# Editing a nanobody against a Burkholderiaceae DUF4157 protein

The target is a DUF4157 domain-containing protein from Burkholderiaceae: MKIRIHSIWRVVPVPVIVVRRLPGRVVGISLGPLVLVRHGYHDDWPTLVHELEHCKQFWRGGAVIHLVRYLADPKYRLRTEIEAYRAELAACPPAERKGRLYDSADALAFGYGLGVDARACRRLLRVPG

The starting nanobody, numbered sequentially along its chain: QVQLQESGGGLVQAGGSLRLSCAASGTIFSIRTAGWYRQAPGKERELVASITPDGSTNYADSVKGRFTISRDNAKNTVYLQMNSLKPEDTAVYYCAVALSFPFSKNPRPEYWGQGTQVTVSS

Backbone model:
């Protein structure tokens, strides 16, 4: 287990805890003000940016209030995940962006129960930087 | 170890129905999102439907209203009821599962079935 410190808004520290295992194929989890990331993905900057965006959302959304809204309100959950995936894609090298867009859209459609299919998700994530 | 066994595929006339089943071995199915993908020859694999552990569903627009996904956690099984089948529904259908958490990121489904052929004749 390693701990690295990243920043959001250039000044707010975010502990990033590098772990050997996360359940299933989960590569990262944001736990409010901190991040768990699977070893092997801790040097994948777009993945870190995704999780750091959730940390920003935690503070902007009122900490506990944000967490409750995320769990209780599917529209809020969709918006927050779209924001995180968009941030990830913007941080992605151009050569990898199309593949990552398709993978992100598929994950968003498959795993969150939000009633938006993969094609719609690709349109939602395809925002010019 | 999770293993996925699909069944229920076959040949059917347009307008007909089929019910696909995917039996998962192991006790961890109940905490995983399950779903069906399909891939027609020369086309990319696409998500058809998914269902979360709490029962929330998602469907591709092309199958909405015709297909129904359901799960039976006691039997570790996910189903796809396919009604009003069209020739364009012809594909190999794959069962897939993934563990999902709030605030998490997954790169792809964890486990895939072998696939079952569905052929819809006109």
């Amino acid at each position: 287990m390693k701990i690295r410190i990243h920043s959001i808004w250039r000044v707010v520290p975010v502990p990033v805890i590098v772990v050997r295992r996360l359940p299933g194929r989960v590569v990262g989890i944001s736990l409010g003000p901190l991040v768990l990331v699977r070893h092997g993905y801790h040097d994948d900057w777009p993945t870190l940016v995704h999780e750091l965006e959730h940390c920003k959302q935690f503070w902007r959304g009122g900490a506990v209030i944000h967490l409750v809204r995320y769990l209780a309100d599917p529209k809020y959950r969709l918006r927050t995940e779209i924001e995180a995936y968009r941030a990830e894609l913007a941080a992605c090298p151009p050569a990898e962006r199309k593949g990552r867009l398709y993978d992100s859209a598929d994950a968003l459609a498959f795993g969150y129960g939000l009633g938006v299919d993969a094609r719609a998700c690709r349109r939602l994530l395809r925002v010019p930087g | 170890q999770v293993q996925l066994q699909e069944s229920g595929g076959g040949l059917v006339q347009a307008g007909g129905s089929l019910r696909l089943s995917c039996a998962a071995s192991g006790t961890i199915f109940s905490i995983r999102t399950a779903g069906w993908y399909r891939q027609a020859p020369g086309k990319e694999r696409e998500l058809v439907a998914s269902i979360t552990p709490d029962g929330s569903t998602n469907y591709a627009d092309s199958v909405k209203g015709r297909f129904t996904i359901s799960r039976d956690n006691a039997k570790n099984t996910v189903y796809l009821q396919m009604n009003s089948l069209k020739p364009e529904d012809t594909a190999v259908y794959y069962c897939a599962v993934a563990l999902s958490f709030p605030f998490s990121k997954n790169p792809r489904p964890e486990y895939w079935g072998q696939g079952t052929q569905v052929t819809v004749s006109s």

All structures and binding effects described here are computed predictions rather than measurements.

1. The variant Thr57Asn + Asn58Ile + Ala96Phe + Asn106Trp edits CDR2 and CDR3. The binder's Asn58 hydrogen-bonds to the target backbone at Ala109 and Val116, while the other three residues only graze the target. Predicted binding is sharply reduced. No reliable pose emerges, but the two new aromatic rings may need more room than these sites offer.

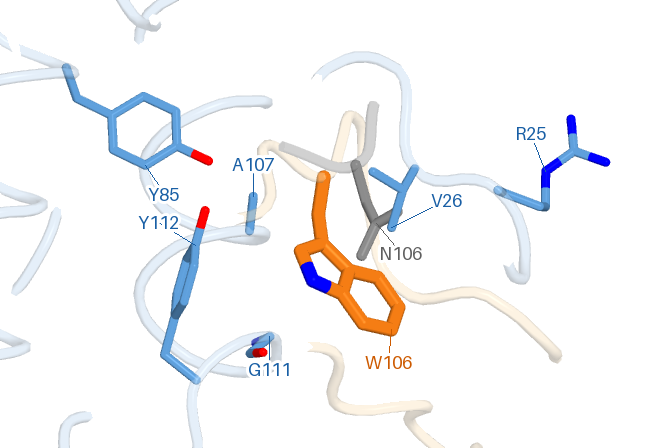
Asn106Trp near target Arg25, Val26 and Ala107, with the old side chain gray, the new one orange and target residues blue. Throughout, dashed lines are the polar contacts of just the one model drawn; the text goes by what most predictions agree on, which may be fewer bonds.

2. Ser100Lys + Ser104Tyr replaces two CDR3 serines. Ser100 brushes target Gly111, and Ser104 rests against target Val26 and Ile29, its backbone hydrogen-bonding to Tyr112. The variant ranks far worse. Its placement is uncertain, though crowding is plausible when two small residues become large.

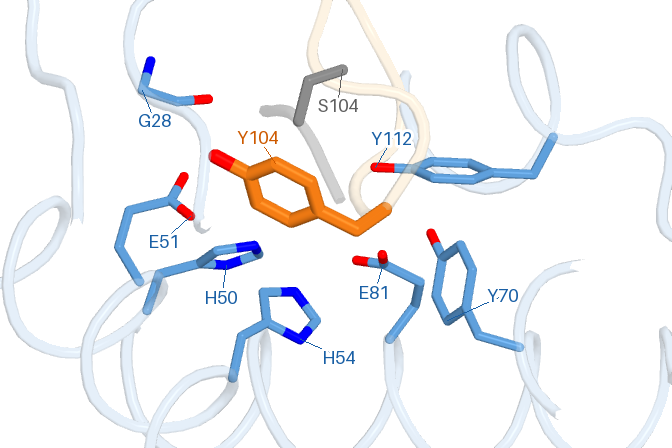
Ser104Tyr, laid onto the earlier pose, with target His50, Glu51 and Tyr112.

3. Next comes Ser56Gln + Val97Ala + Phe103His + Lys105Pro. Ser56 touches target Gly113, and Val97 skims Phe110. Phe103 sits against target Leu67 and Tyr70, while Lys105 forms a salt bridge with Glu88 and backbone hydrogen bonds with Val27 and Gly28. The calculation strongly disfavors this set and finds no dependable pose. Proline lacks both lysine's charge and a backbone NH, which may be part of the cost.

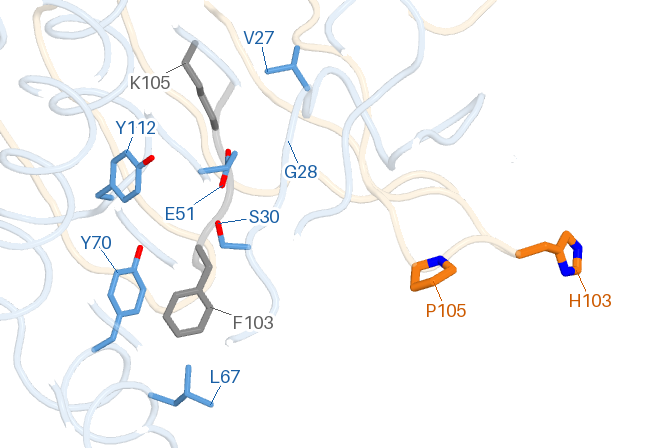
Phe103His + Lys105Pro, laid onto the earlier pose, with target Gly28, Leu67 and Tyr70.

4. Ser50Trp + Tyr59Asp + Phe103Ile + Lys105Asn edits the same CDR3 pair, along with Ser50, which hydrogen-bonds to the backbone of target Phe110, and Tyr59, which grazes Asp117. This is a much poorer predicted binder, without a trustworthy pose. Asparagine cannot keep the salt bridge, and tryptophan may overfill the serine's site.

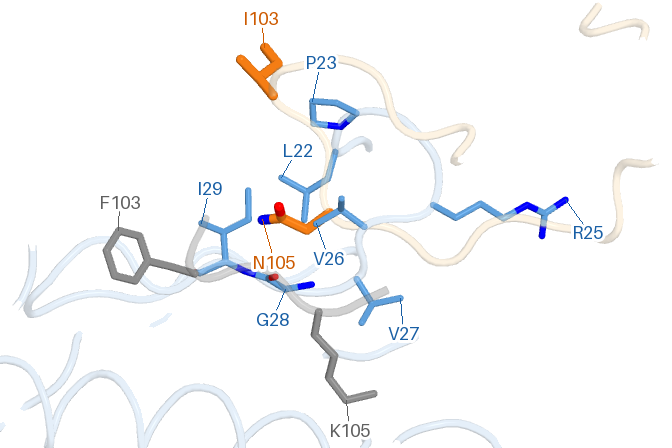
Lys105Asn + Phe103Ile, laid onto the earlier pose, with target Val26, Val27 and Gly28.

5. Asn58Arg + Asn106Tyr changes the CDR2 asparagine that bonds to the target backbone and the CDR3 asparagine lying loosely by target Arg25, Val26 and Ala107. It ranks far below the incumbent, still the starting design. The model cannot place it convincingly; added bulk at either site could be responsible.

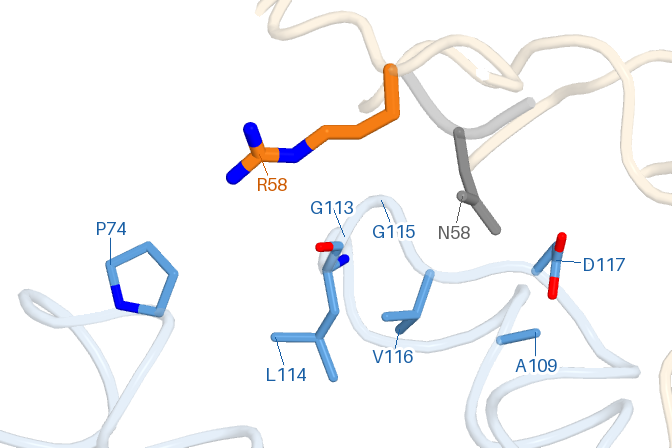
Asn58Arg with target Ala109, Gly115 and Val116.

6. Phe101Leu + Lys105Arg alters the CDR3 ring lying on target Pro23 and Val26 and the lysine paired with target Glu88. Predicted binding is improved, and the variant becomes the incumbent. Leu101 keeps both contacts and adds target Ile29. Arg105 retains the salt bridge, and its backbone gains a hydrogen bond to target Glu51 while losing the one to Val27. Both edits preserve their site's chemistry, and either could supply the gain.

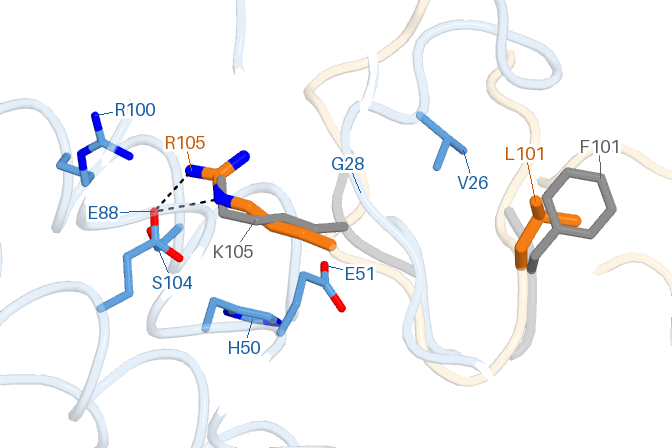
Lys105Arg + Phe101Leu with target Val26, Glu51 and Glu88.

7. In Arg32Gln + Thr52Glu, the CDR1 arginine has no lasting target contact, and the CDR2 threonine skims target Gly111 through Gly113. The pair is predicted to diminish binding greatly. Glu52 gains a hydrogen bond to the Gly113 backbone, and CDR3 gains polar contacts too. However, binder Tyr37 loses target Asp106, and binder Ser50 loses its bond to Phe110. The new bonds apparently fail to compensate for that loosened patch.

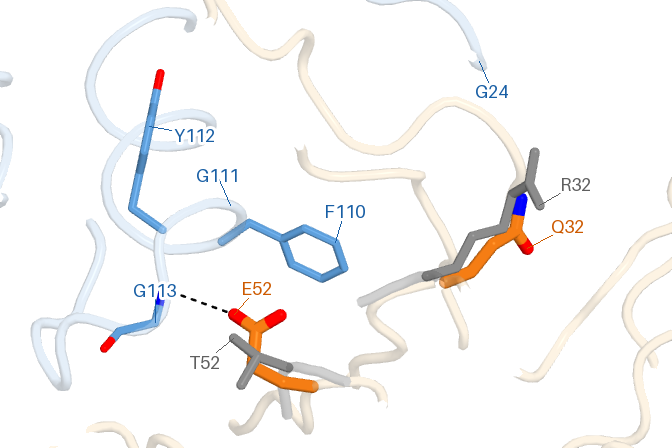
Thr52Glu + Arg32Gln with target Phe110, Tyr112 and Gly113.

8. Tyr59His + Pro102Thr replaces a light contact with target Asp117 and a CDR3 proline resting on target Tyr70 and Leu71. The variant ranks far worse and has no credible pose. Losing proline's rigidity may unsettle the loop.

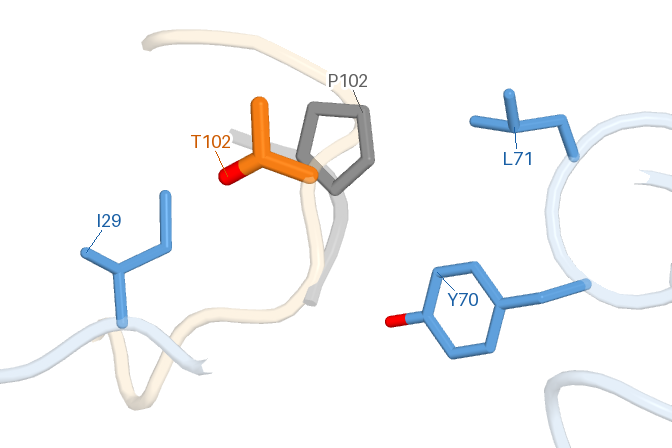
Pro102Thr with target Ile29, Tyr70 and Leu71.

9. Ala98Leu + Leu101Tyr enlarges two CDR3 residues, one against target Phe110 and the other against Pro23, Val26 and Ile29. Predicted binding falls steeply, leaving no reliable structure. Since phenylalanine fits at 101, a ring alone is an unlikely explanation. Tyrosine's hydroxyl or the extra bulk at 98 is more plausible.

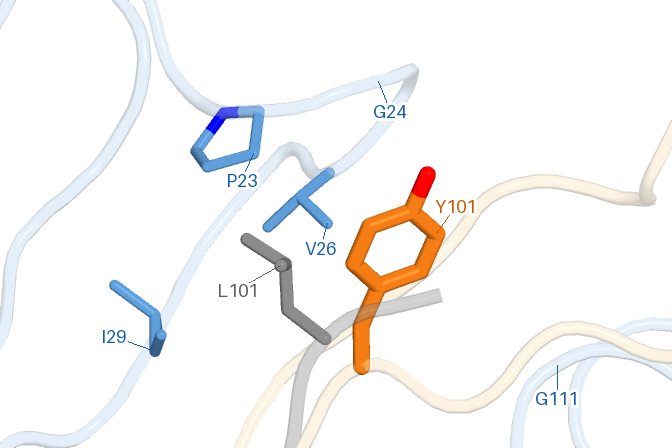
Leu101Tyr with target Pro23, Val26 and Ile29.

10. Asn106Ser + Arg108Gly shortens two CDR3 side chains. Asn106 grazes target Val26, Tyr85 and Ala107, and Arg108 forms a salt bridge with target Asp103. The result is a far better predicted binder and takes over as incumbent. Both new residues make only faint contact, and the salt bridge is gone, as is binder Pro109's contact with Phe110. Binder Arg105 gains a hydrogen bond to target Ser104. These contacts hardly explain so large a gain, though smaller residues may let the loop settle.

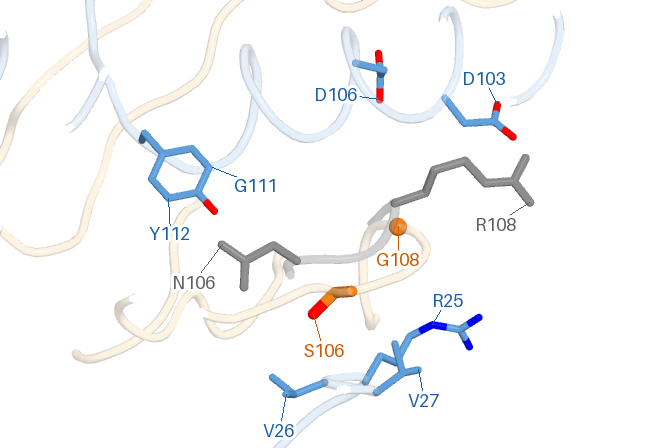
Asn106Ser + Arg108Gly with target Arg25, Val26 and Asp103.

11. Asn58Val + Ser100Thr + Ser104Ala + Gly108Pro makes four compact substitutions. Asn58 bonds to the target backbone at Ala109 and Val116, and Ser100 now does so at Gly111. Binder Ser104 touches target Val26 and Ile29, and Gly108 brushes Arg25. The calculation favors this variant, and all four edits carry forward. Val58 lies on target Gly113, Gly115 and Asp117, Thr100 on Gly111, Ala104 on Val26 and Pro108 on Arg25. Close packing seems to outweigh the lost hydrogen bonds, and proline may steady the loop.

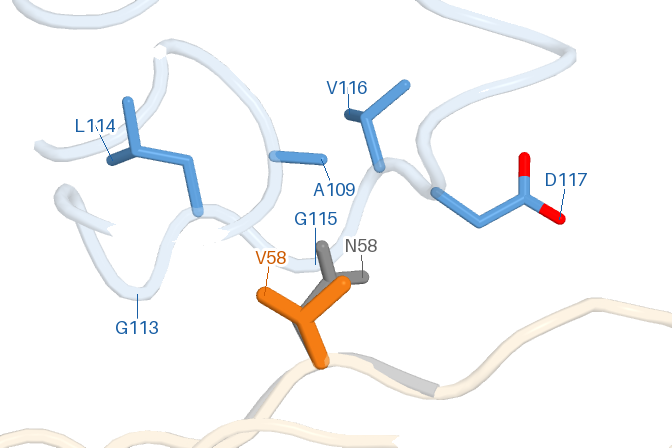
Asn58Val with target Gly113, Gly115 and Asp117.

12. Val97Trp + Phe103Tyr + Arg105Tyr + Glu110Asp stays within CDR3. Val97 skims target Phe110, Phe103 contacts Leu67, Tyr70 and Leu71, Arg105 pairs with Glu88, and Glu110 lies on Gly24 and Arg25. The set ranks far worse, with no settled pose. Removing the positive charge at 105 is one of several possible causes.

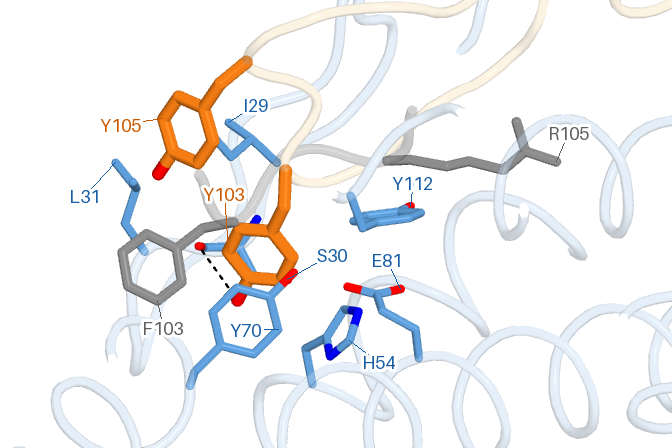
Phe103Tyr + Arg105Tyr with target Ser30, His54 and Tyr70.

13. Thr33Tyr + Ser56Arg + Val58Glu + Tyr59Pro edits CDR1 and CDR2. Thr33 touches target Phe110, Ser56 and Val58 cover the stretch from Gly113 to Asp117, and Tyr59 grazes Asp117. Predicted binding is greatly reduced. Tyr33 and Arg56 gain hydrogen bonds to the target backbone, but Arg56 approaches the like-charged target Arg77, and Glu58 keeps only Gly115. Binder Tyr37 also loses Asp106 and Phe110, suggesting that this face no longer seats properly.

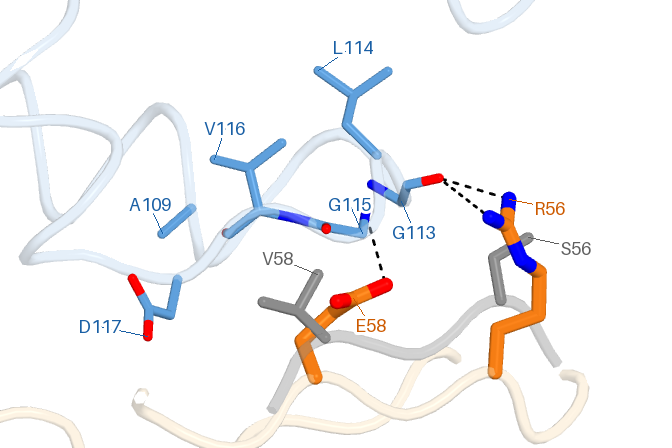
Val58Glu + Ser56Arg with target Gly113, Gly115 and Asp117.

14. Val58Asn + Ala98Gly restores the original CDR2 asparagine in place of the valine on target Gly113, Gly115 and Asp117, and removes the methyl group touching target Phe110. The variant ranks worse than the incumbent. Asn58 regains its bonds to Ala109 and Val116, but Gly98 hardly reaches Phe110, and binder Asp61 again sits near the like-charged Asp117. Lost packing at either edited site could account for the drop.

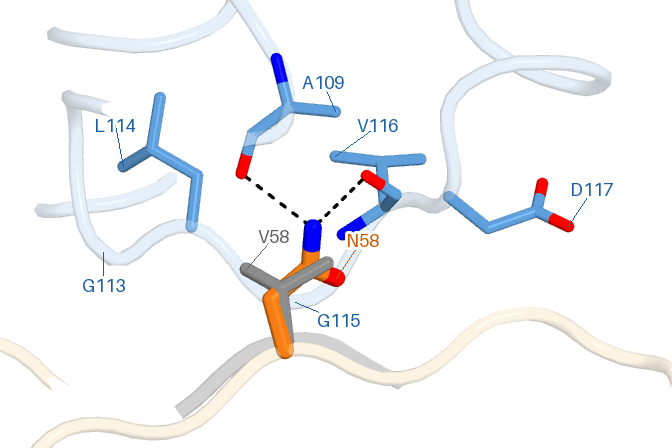
Val58Asn with target Ala109, Val116 and Asp117.

15. Thr33Phe + Ala34Met + Phe103Ile + Pro107Val edits CDR1 and CDR3. Thr33 contacts target Phe110 and Ala34 brushes it, while Phe103 meets Leu67, Tyr70 and Leu71, and Pro107 lies on Arg25 and Val26. The calculation heavily disfavors the variant and yields no dependable pose. Crowding around Phe110 and loss of the ring at 103 are both candidate causes.

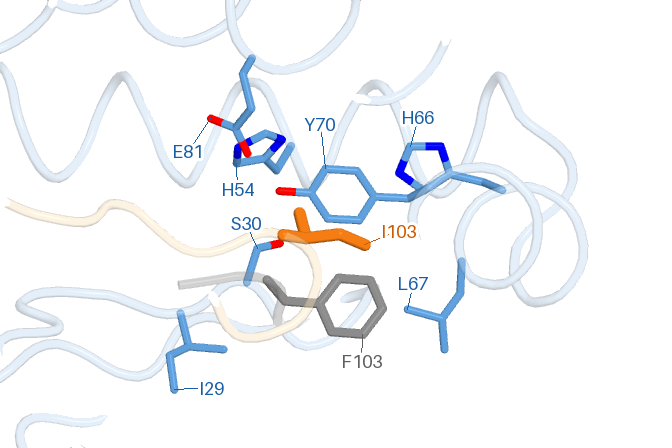
Phe103Ile with target Ser30, Leu67 and Tyr70.

The best design is variant 11, which ranks far above the start and has a confidently modelled interface. It carries Asn58Val + Ser100Thr + Phe101Leu + Ser104Ala + Lys105Arg + Asn106Ser + Arg108Pro.

Its sequence is: QVQLQESGGGLVQAGGSLRLSCAASGTIFSIRTAGWYRQAPGKERELVASITPDGSTVYADSVKGRFTISRDNAKNTVYLQMNSLKPEDTAVYYCAVALTLPFARSPPPEYWGQGTQVTVSS

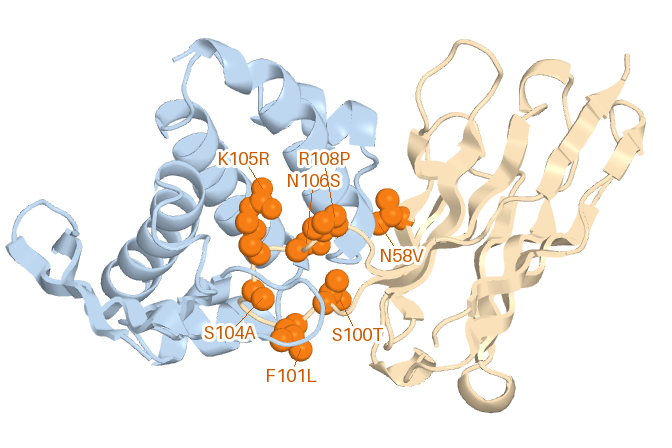
The final complex, with the target pale blue, the binder pale orange and side chains that differ from the start as orange spheres.

For this target, the predictions favor a CDR3 with a few large anchors among compact residues. Binder position 103 presents phenylalanine to target Leu67, Tyr70 and Leu71, and position 105 offers a long, positive side chain to Glu88. Their backbones pair with the target strand at Ser30 and Gly28, respectively. Leucine at 101 covers target Pro23 and Val26, and the best design surrounds these anchors with Thr100, Ala104, Ser106 and prolines.

A second patch centers on target Phe110, met by binder Thr33, Tyr37, Leu47, Ser50 and Ala98, with Tyr37 also bonding to Asp106. Beside it, Ser56 and Val58 suit the target's glycine-rich loop.

The predictions disfavor variants that add bulk around Phe110 or at binder positions 104 and 106, put long charged residues in CDR2, replace Phe103, remove the charge at 105, or gain hydrogen bonds while displacing Tyr37. Because every variant combines edits, these preferences are inferred from patterns, and none is established for a single residue.